# Tuning a minibinder against a DUF3785 protein

The target is a DUF3785 domain-containing protein from Bacillota, possibly a single domain of it. The site spans several strands and their neighboring loops, mixing tyrosines and aliphatic side chains with glutamates.

Target sequence: MNYIFKYEDKEIKLSKDNLIEVINDEEMPIEDINIETIIKLLNEGEDVKFEKAYYSTPCEKCDSNFKEKRNISEYLEYYFYVYTKDNKFVISDISKEYENLTYNRLELEGKVDNSYIVTVIVCANCNEYLVQIEEIEV

The binder is a helical minibinder of 66 residues.

Starting sequence: SIKKAVVALLIRKAPEMQSANEIARYLEYFGLEEYAEEAREKQIKAIEENDYEGVKEFLREVEAEV

Folding the sequences together gives this model.
């Protein structure tokens, strides 16, 4: 299973083969999420669009996405939300089932109790990628 | 308010954030999307210059408004 998108006339494929790591929130990990779940969600999303993102650290695989003149590293990034109940995945804001729903409505109905940001971070140079899953805290 | 608390959190975390998009994601999630693009741009500059006072000052102005 893979997800394929175009950026500036280049085709980029996300699969297990070029995944660096899924960083599942170390303090509040989601029990039943993996890269296959994430790729499936990306394929379900209607308006998934990766955009240029700027980070202070260069790609750990190639080190070549660092722009010395700007002192910044370039990535392609897309983020979306995942909602859980008892630390298990329920639905994402990009799920087809989520159309016309809101987190607050689902929470009031007792169907979800937590929110996470899932960020897919792709090196702009070598296209190896990582996924960061973080609980939304306030 | 929860919006004020989120902005206060972002002020403290901006120097530790590796991505300029992270500030925008939090602002958007908590209903502060009108500030998200400017915060992103200031954080990009902060990363480039390794100086976070510009983004912090912007966020303090947002904090005062919410």
């Amino acid at each position: 299973m893979n997800y394929i998108f175009k950026y500036e006339d280049k085709e980029i494929k996300l699969s297990k083969d070029n995944l660096i790591e899924v960083i599942n929130d170390e303090e509040m990990p989601i029990e039943d999420i993996n890269i296959e779940t994430i790729i499936k969600l990306l394929n379900e999303g209607e308006d998934v669009k990766f955009e240029k993102a700027y980070y202070s650290t260069p790609c750990e695989k190639c080190d070549s996405n660092f722009k010395e003149k700007r002192n910044i590293s370039e990535y392609l990034e897309y983020y979306f939300y995942v909602y859980t109940k008892d630390n298990k995945f329920v639905i994402s804001d990009i799920s087809k089932e989520y159309e016309n729903l809101t987190y607050n409505r689902l929470e009031l109905e007792g169907k979800v109790d937590n929110s996470y940001i899932v960020t897919v971070i792709v090196c702009a140079n070598c296209n190896e990628y990582l996924v960061q899953i973080e609980e939304i805290e306030v | 308010s929860i919006k004020k608390a989120v902005v206060a959190l972002l002020i403290r975390k901006a120097p530790e954030m590796q991505s300029a998009n992270e500030i925008a994601r939090y602002l958007e999630y908590f209903g502060l999307e009108e500030y998200a693009e400017e915060a992103r741009e200031k954080q990009i500059k902060a990363i480039e210059e390794n100086d976070y006072e510009g983004v912090k000052e912007f966020l303090r102005e947002v904090e005062a408004e919410v």

All structures and binding outcomes here are computed, not measured. Each mutant is made from, and compared with, the best design so far, called the parent sequence.

## 1. A20D + E28R

Binder Ala20, in the loop before helix 2, forms a backbone hydrogen bond with target Tyr54. Glu28, in helix 2, hydrogen bonds to target Tyr79.

This variant is thought to leave the binder better able to bind, and it becomes the parent sequence. Asp20 keeps the backbone pairing, adds a hydrogen bond to the Tyr54 backbone, and rests against target Ala53 and Tyr54. Arg28 only grazes Tyr79. The better-anchored loop is a plausible cause, though neither substitution is tested alone.

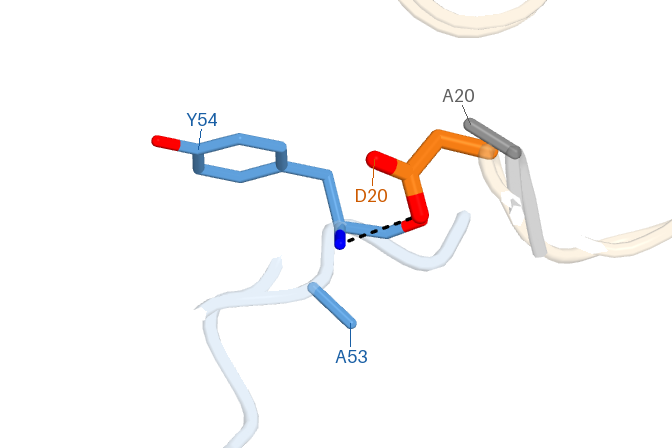
A20D beside target Ala53 and Tyr54, with the old side chain in gray, the new one in orange and target residues in blue. Throughout, dashed lines are the polar contacts of just the one model drawn; some don't hold up in repeat predictions, and the text doesn't count them.

## 2. F30Y + I47V

Binder Phe30, in helix 2, lies against target Ile136 and Val138. Ile47, in helix 3, contacts target Ser56 and Ile72.

With both substitutions in place, predicted binding is weaker, so the parent sequence stays. Tyr30 keeps the same partners, while the shorter Val47 meets target Tyr55 and Ser56 but loses Ile72. Either that loss or a hydroxyl beside nonpolar residues could be responsible.

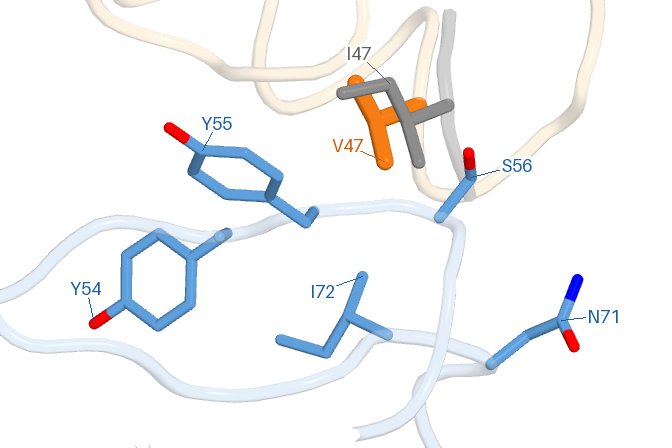
I47V near target Tyr55, Ser56 and Ile72.

## 3. Y29H

Binder Tyr29, in helix 2, leans on target Tyr81 and Ile136 and hydrogen bonds to target Ser115.

Put simply, Y29H is predicted to make the binder stick less tightly, and it is dropped. His29 still meets Tyr81 and Ile136 but no longer bonds to Ser115. Its more polar ring may suit this largely nonpolar patch less well.

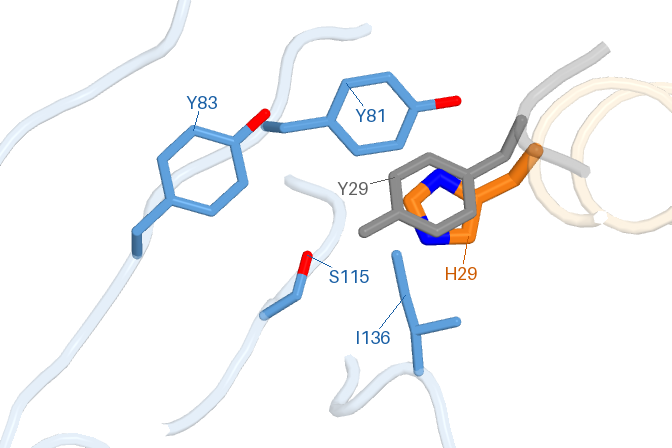
Y29H among target Tyr81, Ser115 and Ile136.

## 4. R25L

Binder Arg25, in helix 2, forms a salt bridge with target Glu77 and lies along target Tyr79 and Ile117.

Relative to the parent sequence, R25L is expected to bind worse and is not kept. Leu25 retains the packing, and binder Gln18 picks up contact with target Tyr55, but the link to Glu77 disappears. The position seems to favor a hydrogen-bonding tip as well as a nonpolar stem.

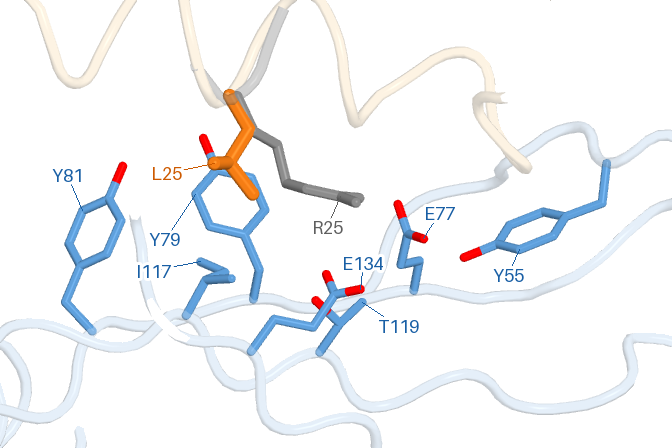
R25L near target Glu77, Tyr79 and Ile117.

## 5. Q18R

Binder Gln18, a loop residue, pairs its backbone with that of target Ser56.

Q18R keeps modelled affinity near the baseline, and the parent sequence stands. Arg18 makes the same backbone hydrogen bond, which probably explains why the side chain matters little.

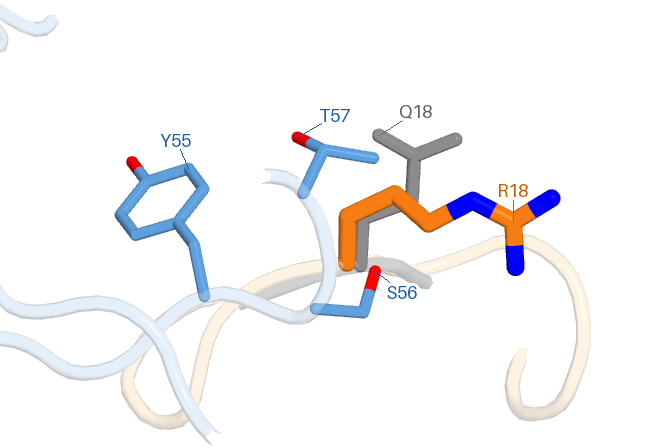
Q18R beside target Tyr55, Ser56 and Thr57.

## 6. R40A

Binder Arg40, in helix 3, only brushes target Lys52 and Tyr54.

With R40A, the binder is expected to bind about as tightly, and Arg40 is retained. Ala40 has no lasting contact with the target, suggesting that the arginine contributes little in this parent sequence.

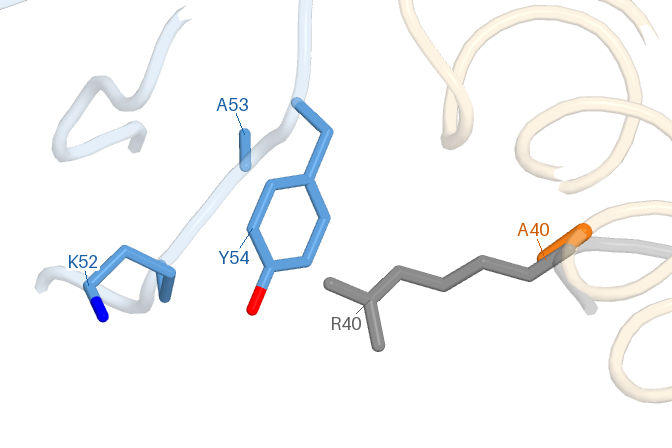
R40A near target Lys52, Ala53 and Tyr54.

## 7. I47H

Binder Ile47 sits against target Ser56 and Ile72.

The I47H variant is thought to be less able to bind and is set aside. His47 merely skims target Tyr54, Ser56, Asn71 and Ile72. Elsewhere, binder Gln18 meets target Tyr55 and binder Ser19 bonds to target Glu77. A flat, polar ring may fit this spot less well than an aliphatic side chain.

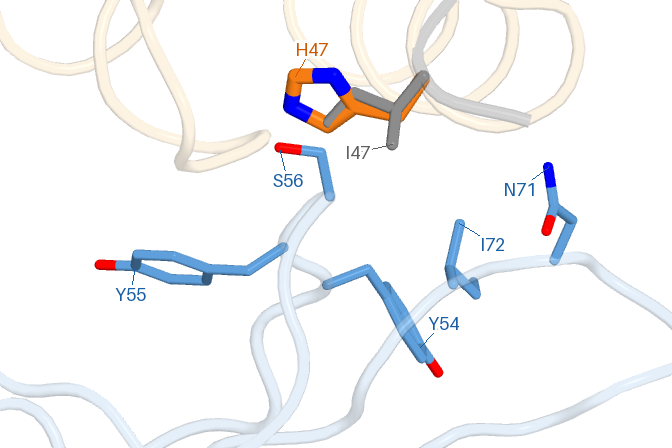
I47H among target Tyr54, Ser56, Asn71 and Ile72.

## 8. R25D

Binder Arg25 pairs its positive charge with target Glu77 and contacts target Tyr79 and Ile117.

With R25D in place, predicted binding is far weaker, and the mutant is discarded. The model cannot place it reliably, so its contacts are unknown. A short acidic side chain would plausibly repel Glu77 and offer little packing surface.

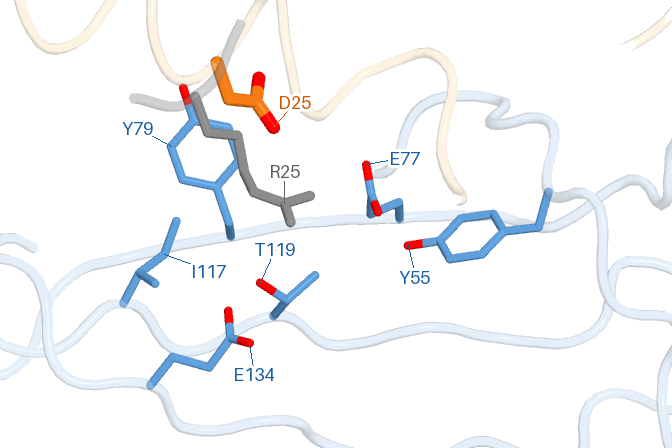
R25D with target Glu77, Tyr79, Ile117 and Glu134.

## 9. E22K + I44L

Binder Glu22, in helix 2, sits near the like charge of target Glu134. Ile44, in helix 3, rests on target Tyr54.

This pair is predicted to make the binder stick more tightly, and both substitutions enter the parent sequence. Lys22 forms a salt bridge with Glu134, while Leu44 reaches target Ile72 as well as Tyr54. Binder Arg25 gains a hydrogen bond to target Thr119, and binder Glu48 loses a backbone one to target Asn71. Turning repulsion into attraction likely helps, but the added packing may contribute too.

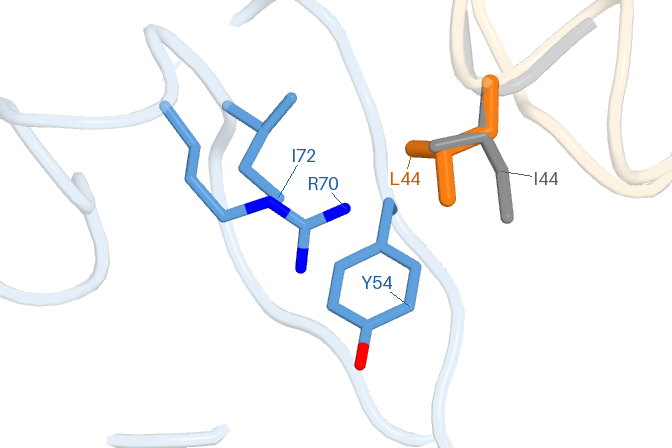
I44L near target Tyr54, Arg70 and Ile72.

## 10. Y29K

Binder Tyr29 still contacts target Tyr81 and Ile136 and bonds to target Ser115.

Relative to the parent sequence, Y29K is expected to bind worse and is dropped. Lys29 keeps only Tyr81. As with histidine, a more polar side chain appears ill suited to this patch.

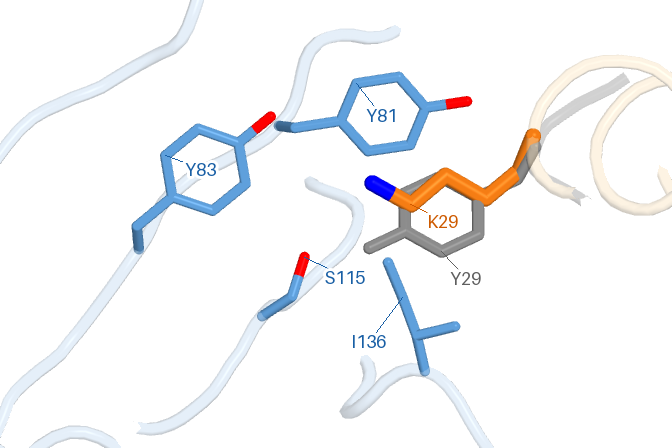
Y29K among target Tyr81, Ser115 and Ile136.

## 11. R25Q

Binder Arg25 now combines its salt bridge to target Glu77 with a hydrogen bond to target Thr119 and packing against Tyr79, Ile117 and Thr119.

R25Q raises predicted affinity and joins the parent sequence. Gln25 hydrogen bonds to Glu77 and keeps Tyr79 and Ile117. Binder Lys22 takes over the bond to Thr119, and binder Arg40 gains a salt bridge with target Glu51. A positive charge therefore seems unnecessary at position 25. Glutamine offers the polar tip that leucine lacks and may leave Lys22 more room than arginine does.

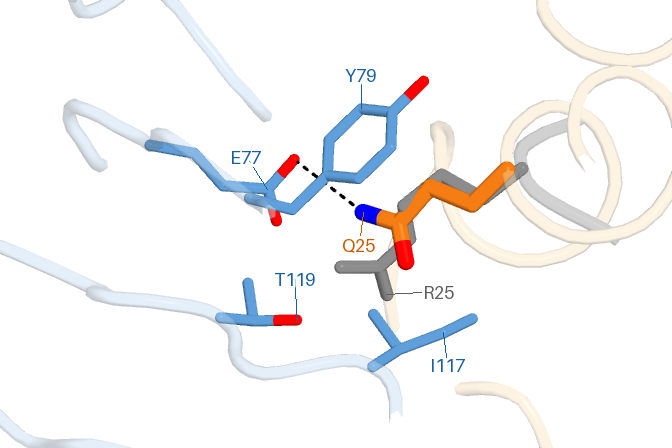
R25Q among target Glu77, Tyr79, Ile117 and Thr119.

## 12. N21S + Y29A + I47L + E61R

Binder Asn21, in helix 2, hydrogen bonds to target Glu77. Tyr29 contacts target Tyr81, Ile136 and Ser115, and Ile47 touches target Ser56. Glu61, in helix 4, has no stable target contact.

With these substitutions, the binder is expected to bind more tightly, and all are carried forward. Ser21 keeps the Glu77 bond, Leu47 makes only glancing contacts, and Arg61 stays off the interface. Ala29 gives up Ser115 and Ile136 but sits against Tyr81 and bonds to it through its backbone.

Binder Gln25 gains a backbone hydrogen bond to Tyr81 and a bond to target Thr119, while Lys22 now packs against target Glu134. Removing the bulky tyrosine may let helix 2 settle closer, although no single substitution can be credited.

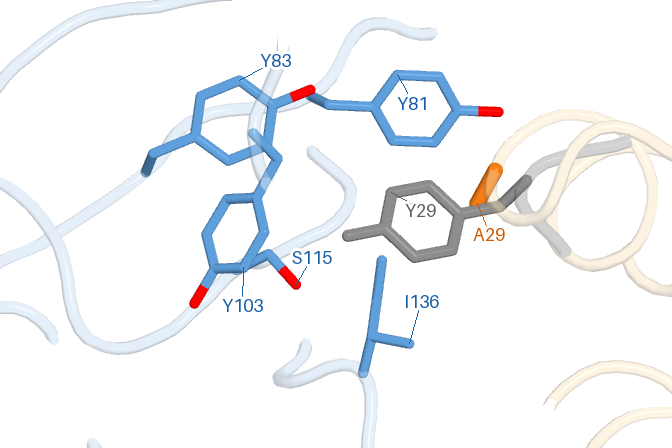
Y29A near target Tyr81, Ser115 and Ile136.

## 13. Q25R + L47I

Binder Gln25 lies on target Tyr79 and Ile117, bonds to Thr119, and bonds to Tyr81 through its backbone. Leu47 lightly touches target Tyr54, Ser56 and Ile72.

This variant is thought to be far less able to bind, so the parent sequence stays. Arg25 restores the salt bridge with target Glu77 and keeps Thr119, but loses Tyr81 and Ile117. Ile47 meets Ser56, and binder Leu44 regains Ile72.

Meanwhile, binder Lys22 loses its Thr119 bond and its packing against target Glu134, and binder Tyr26 leaves target Ile136. Arginine may unseat helix 2, though L47I could share the blame.

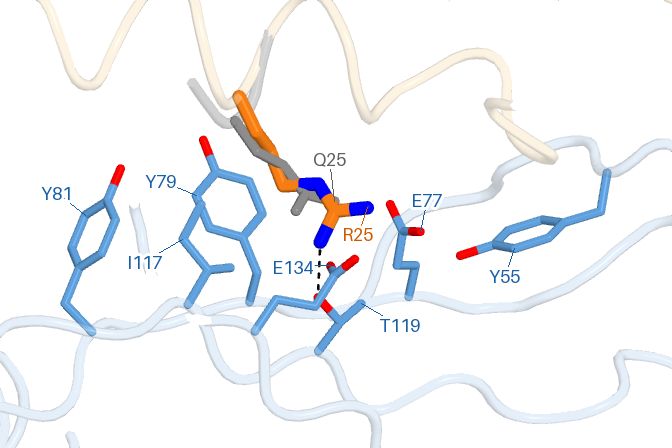
Q25R among target Glu77, Tyr79, Tyr81 and Thr119.

## 14. Q25M

Binder Gln25 again starts with packing against target Tyr79 and Ile117 and bonds to target Tyr81 and Thr119.

With Q25M in place, modelled binding is weaker, and glutamine stays. Met25 packs against target Glu77, Tyr79 and Ile117 but makes neither hydrogen bond. Binder Lys22 and Tyr26 lose the same contacts as in the previous mutant. Similar length apparently cannot replace the amide.

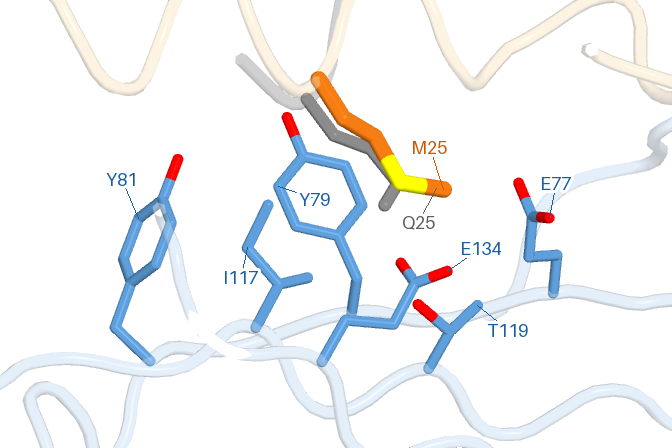
Q25M among target Glu77, Tyr79, Ile117 and Thr119.

## 15. S19Q + A24M + Q25W + Y26N

Binder Ser19, in the loop, contacts target Tyr55. In helix 2, Ala24 grazes target Tyr79, Gln25 bonds to target Tyr81 and Thr119, and Tyr26 covers target Ile117 and Ile136.

Together these are predicted to make the binder stick far less tightly, and none is kept. Gln19 adds a hydrogen bond to target Gln132, but Met24 and Asn26 make no lasting contact. Trp25 packs broadly without glutamine's hydrogen bonds. Binder Lys22 loses its Thr119 bond and Glu134 packing, and Arg40 loses its salt bridge to target Glu51. Crowding at position 25 and lost nonpolar contact at 26 are both plausible causes.

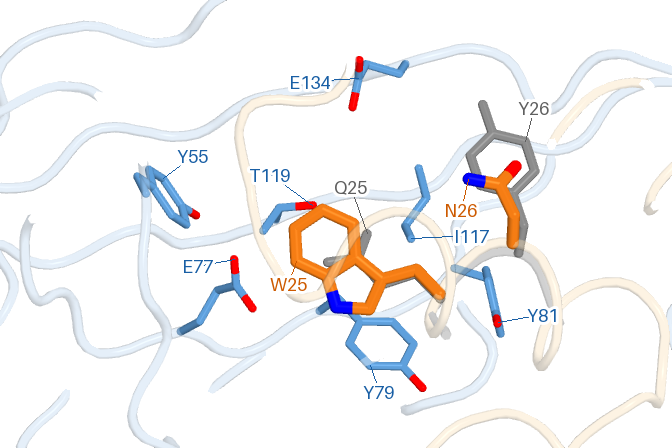
Q25W and Y26N near target Glu77, Tyr79, Ile117 and Thr119.

## 16. A5R

Binder Ala5, in helix 1, just reaches target Val138.

Relative to the parent sequence, A5R is expected to bind about the same and is not adopted. Arg5 is equally marginal, suggesting a tolerant position at the rim.

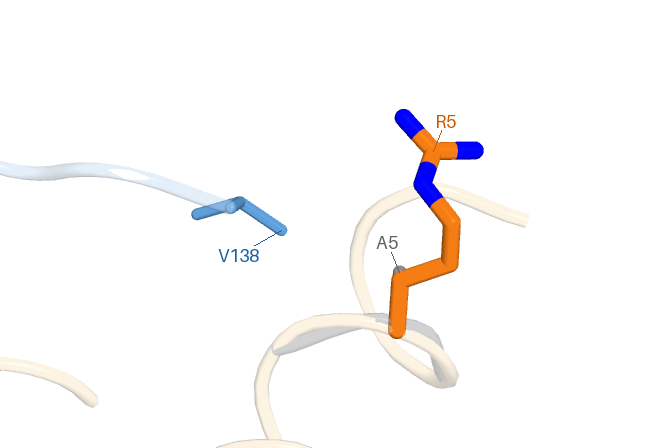
A5R near target Val138.

## 17. L9Y + Q18K

Binder Leu9, in helix 1, brushes target Glu137. Gln18 pairs its backbone with target Ser56.

These substitutions keep predicted affinity near the baseline, and the parent sequence is unchanged. Tyr9 settles against target Val138, and Lys18 preserves the backbone bond. The added contact brings no evident gain.

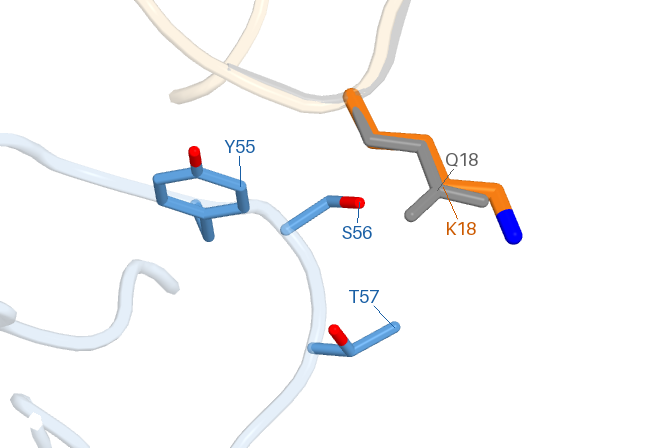
Q18K beside target Tyr55, Ser56 and Thr57.

## What this target favors

The best design is mutant 12, which carries A20D + N21S + E22K + R25Q + E28R + Y29A + I44L + I47L + E61R. It is predicted to bind far better than the starting sequence, with a confidently modelled interface.

Final sequence: SIKKAVVALLIRKAPEMQSDSKIAQYLRAFGLEEYAEEAREKQLKALEENDYEGVKEFLRRVEAEV

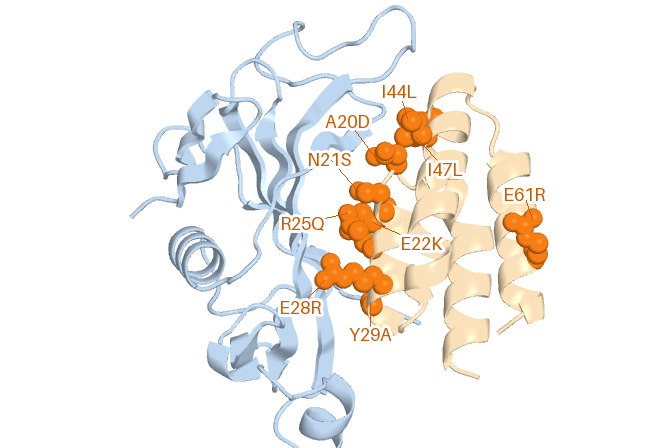
The final complex, with the target in pale blue, the binder in pale orange and side chains that differ from the start as orange spheres.

The predictions favor a binder loop whose backbone, at positions 18 and 20, pairs with target Ser56 and Tyr54. Position 18 tolerates different long polar side chains, and aspartate at 20 adds a further bond.

Helix 2 carries much of the interface. The favored arrangement has a small hydrogen-bond donor at 21 for target Glu77, a lysine at 22 for Glu134 and Thr119, and glutamine at 25 across Tyr79, Ile117 and Thr119. Aromatic residues at 26 and 30 cover target Ile117, Ile136 and Val138. Alanine at 29 sits close to target Tyr81, though it is tested only in combination.

Helix 3 supplies leucine at 44 against target Tyr54, with salt bridges from Arg40 to target Glu51 and from Glu48 to target Arg70. In helix 1, Ile2 and Val6 help cover target Val138.

The predictions argue against histidine or lysine at 29 and histidine at 47. Position 25 appears especially demanding: leucine, methionine and even the salt-bridging arginine are disfavored, and an acidic side chain there is predicted to be very costly.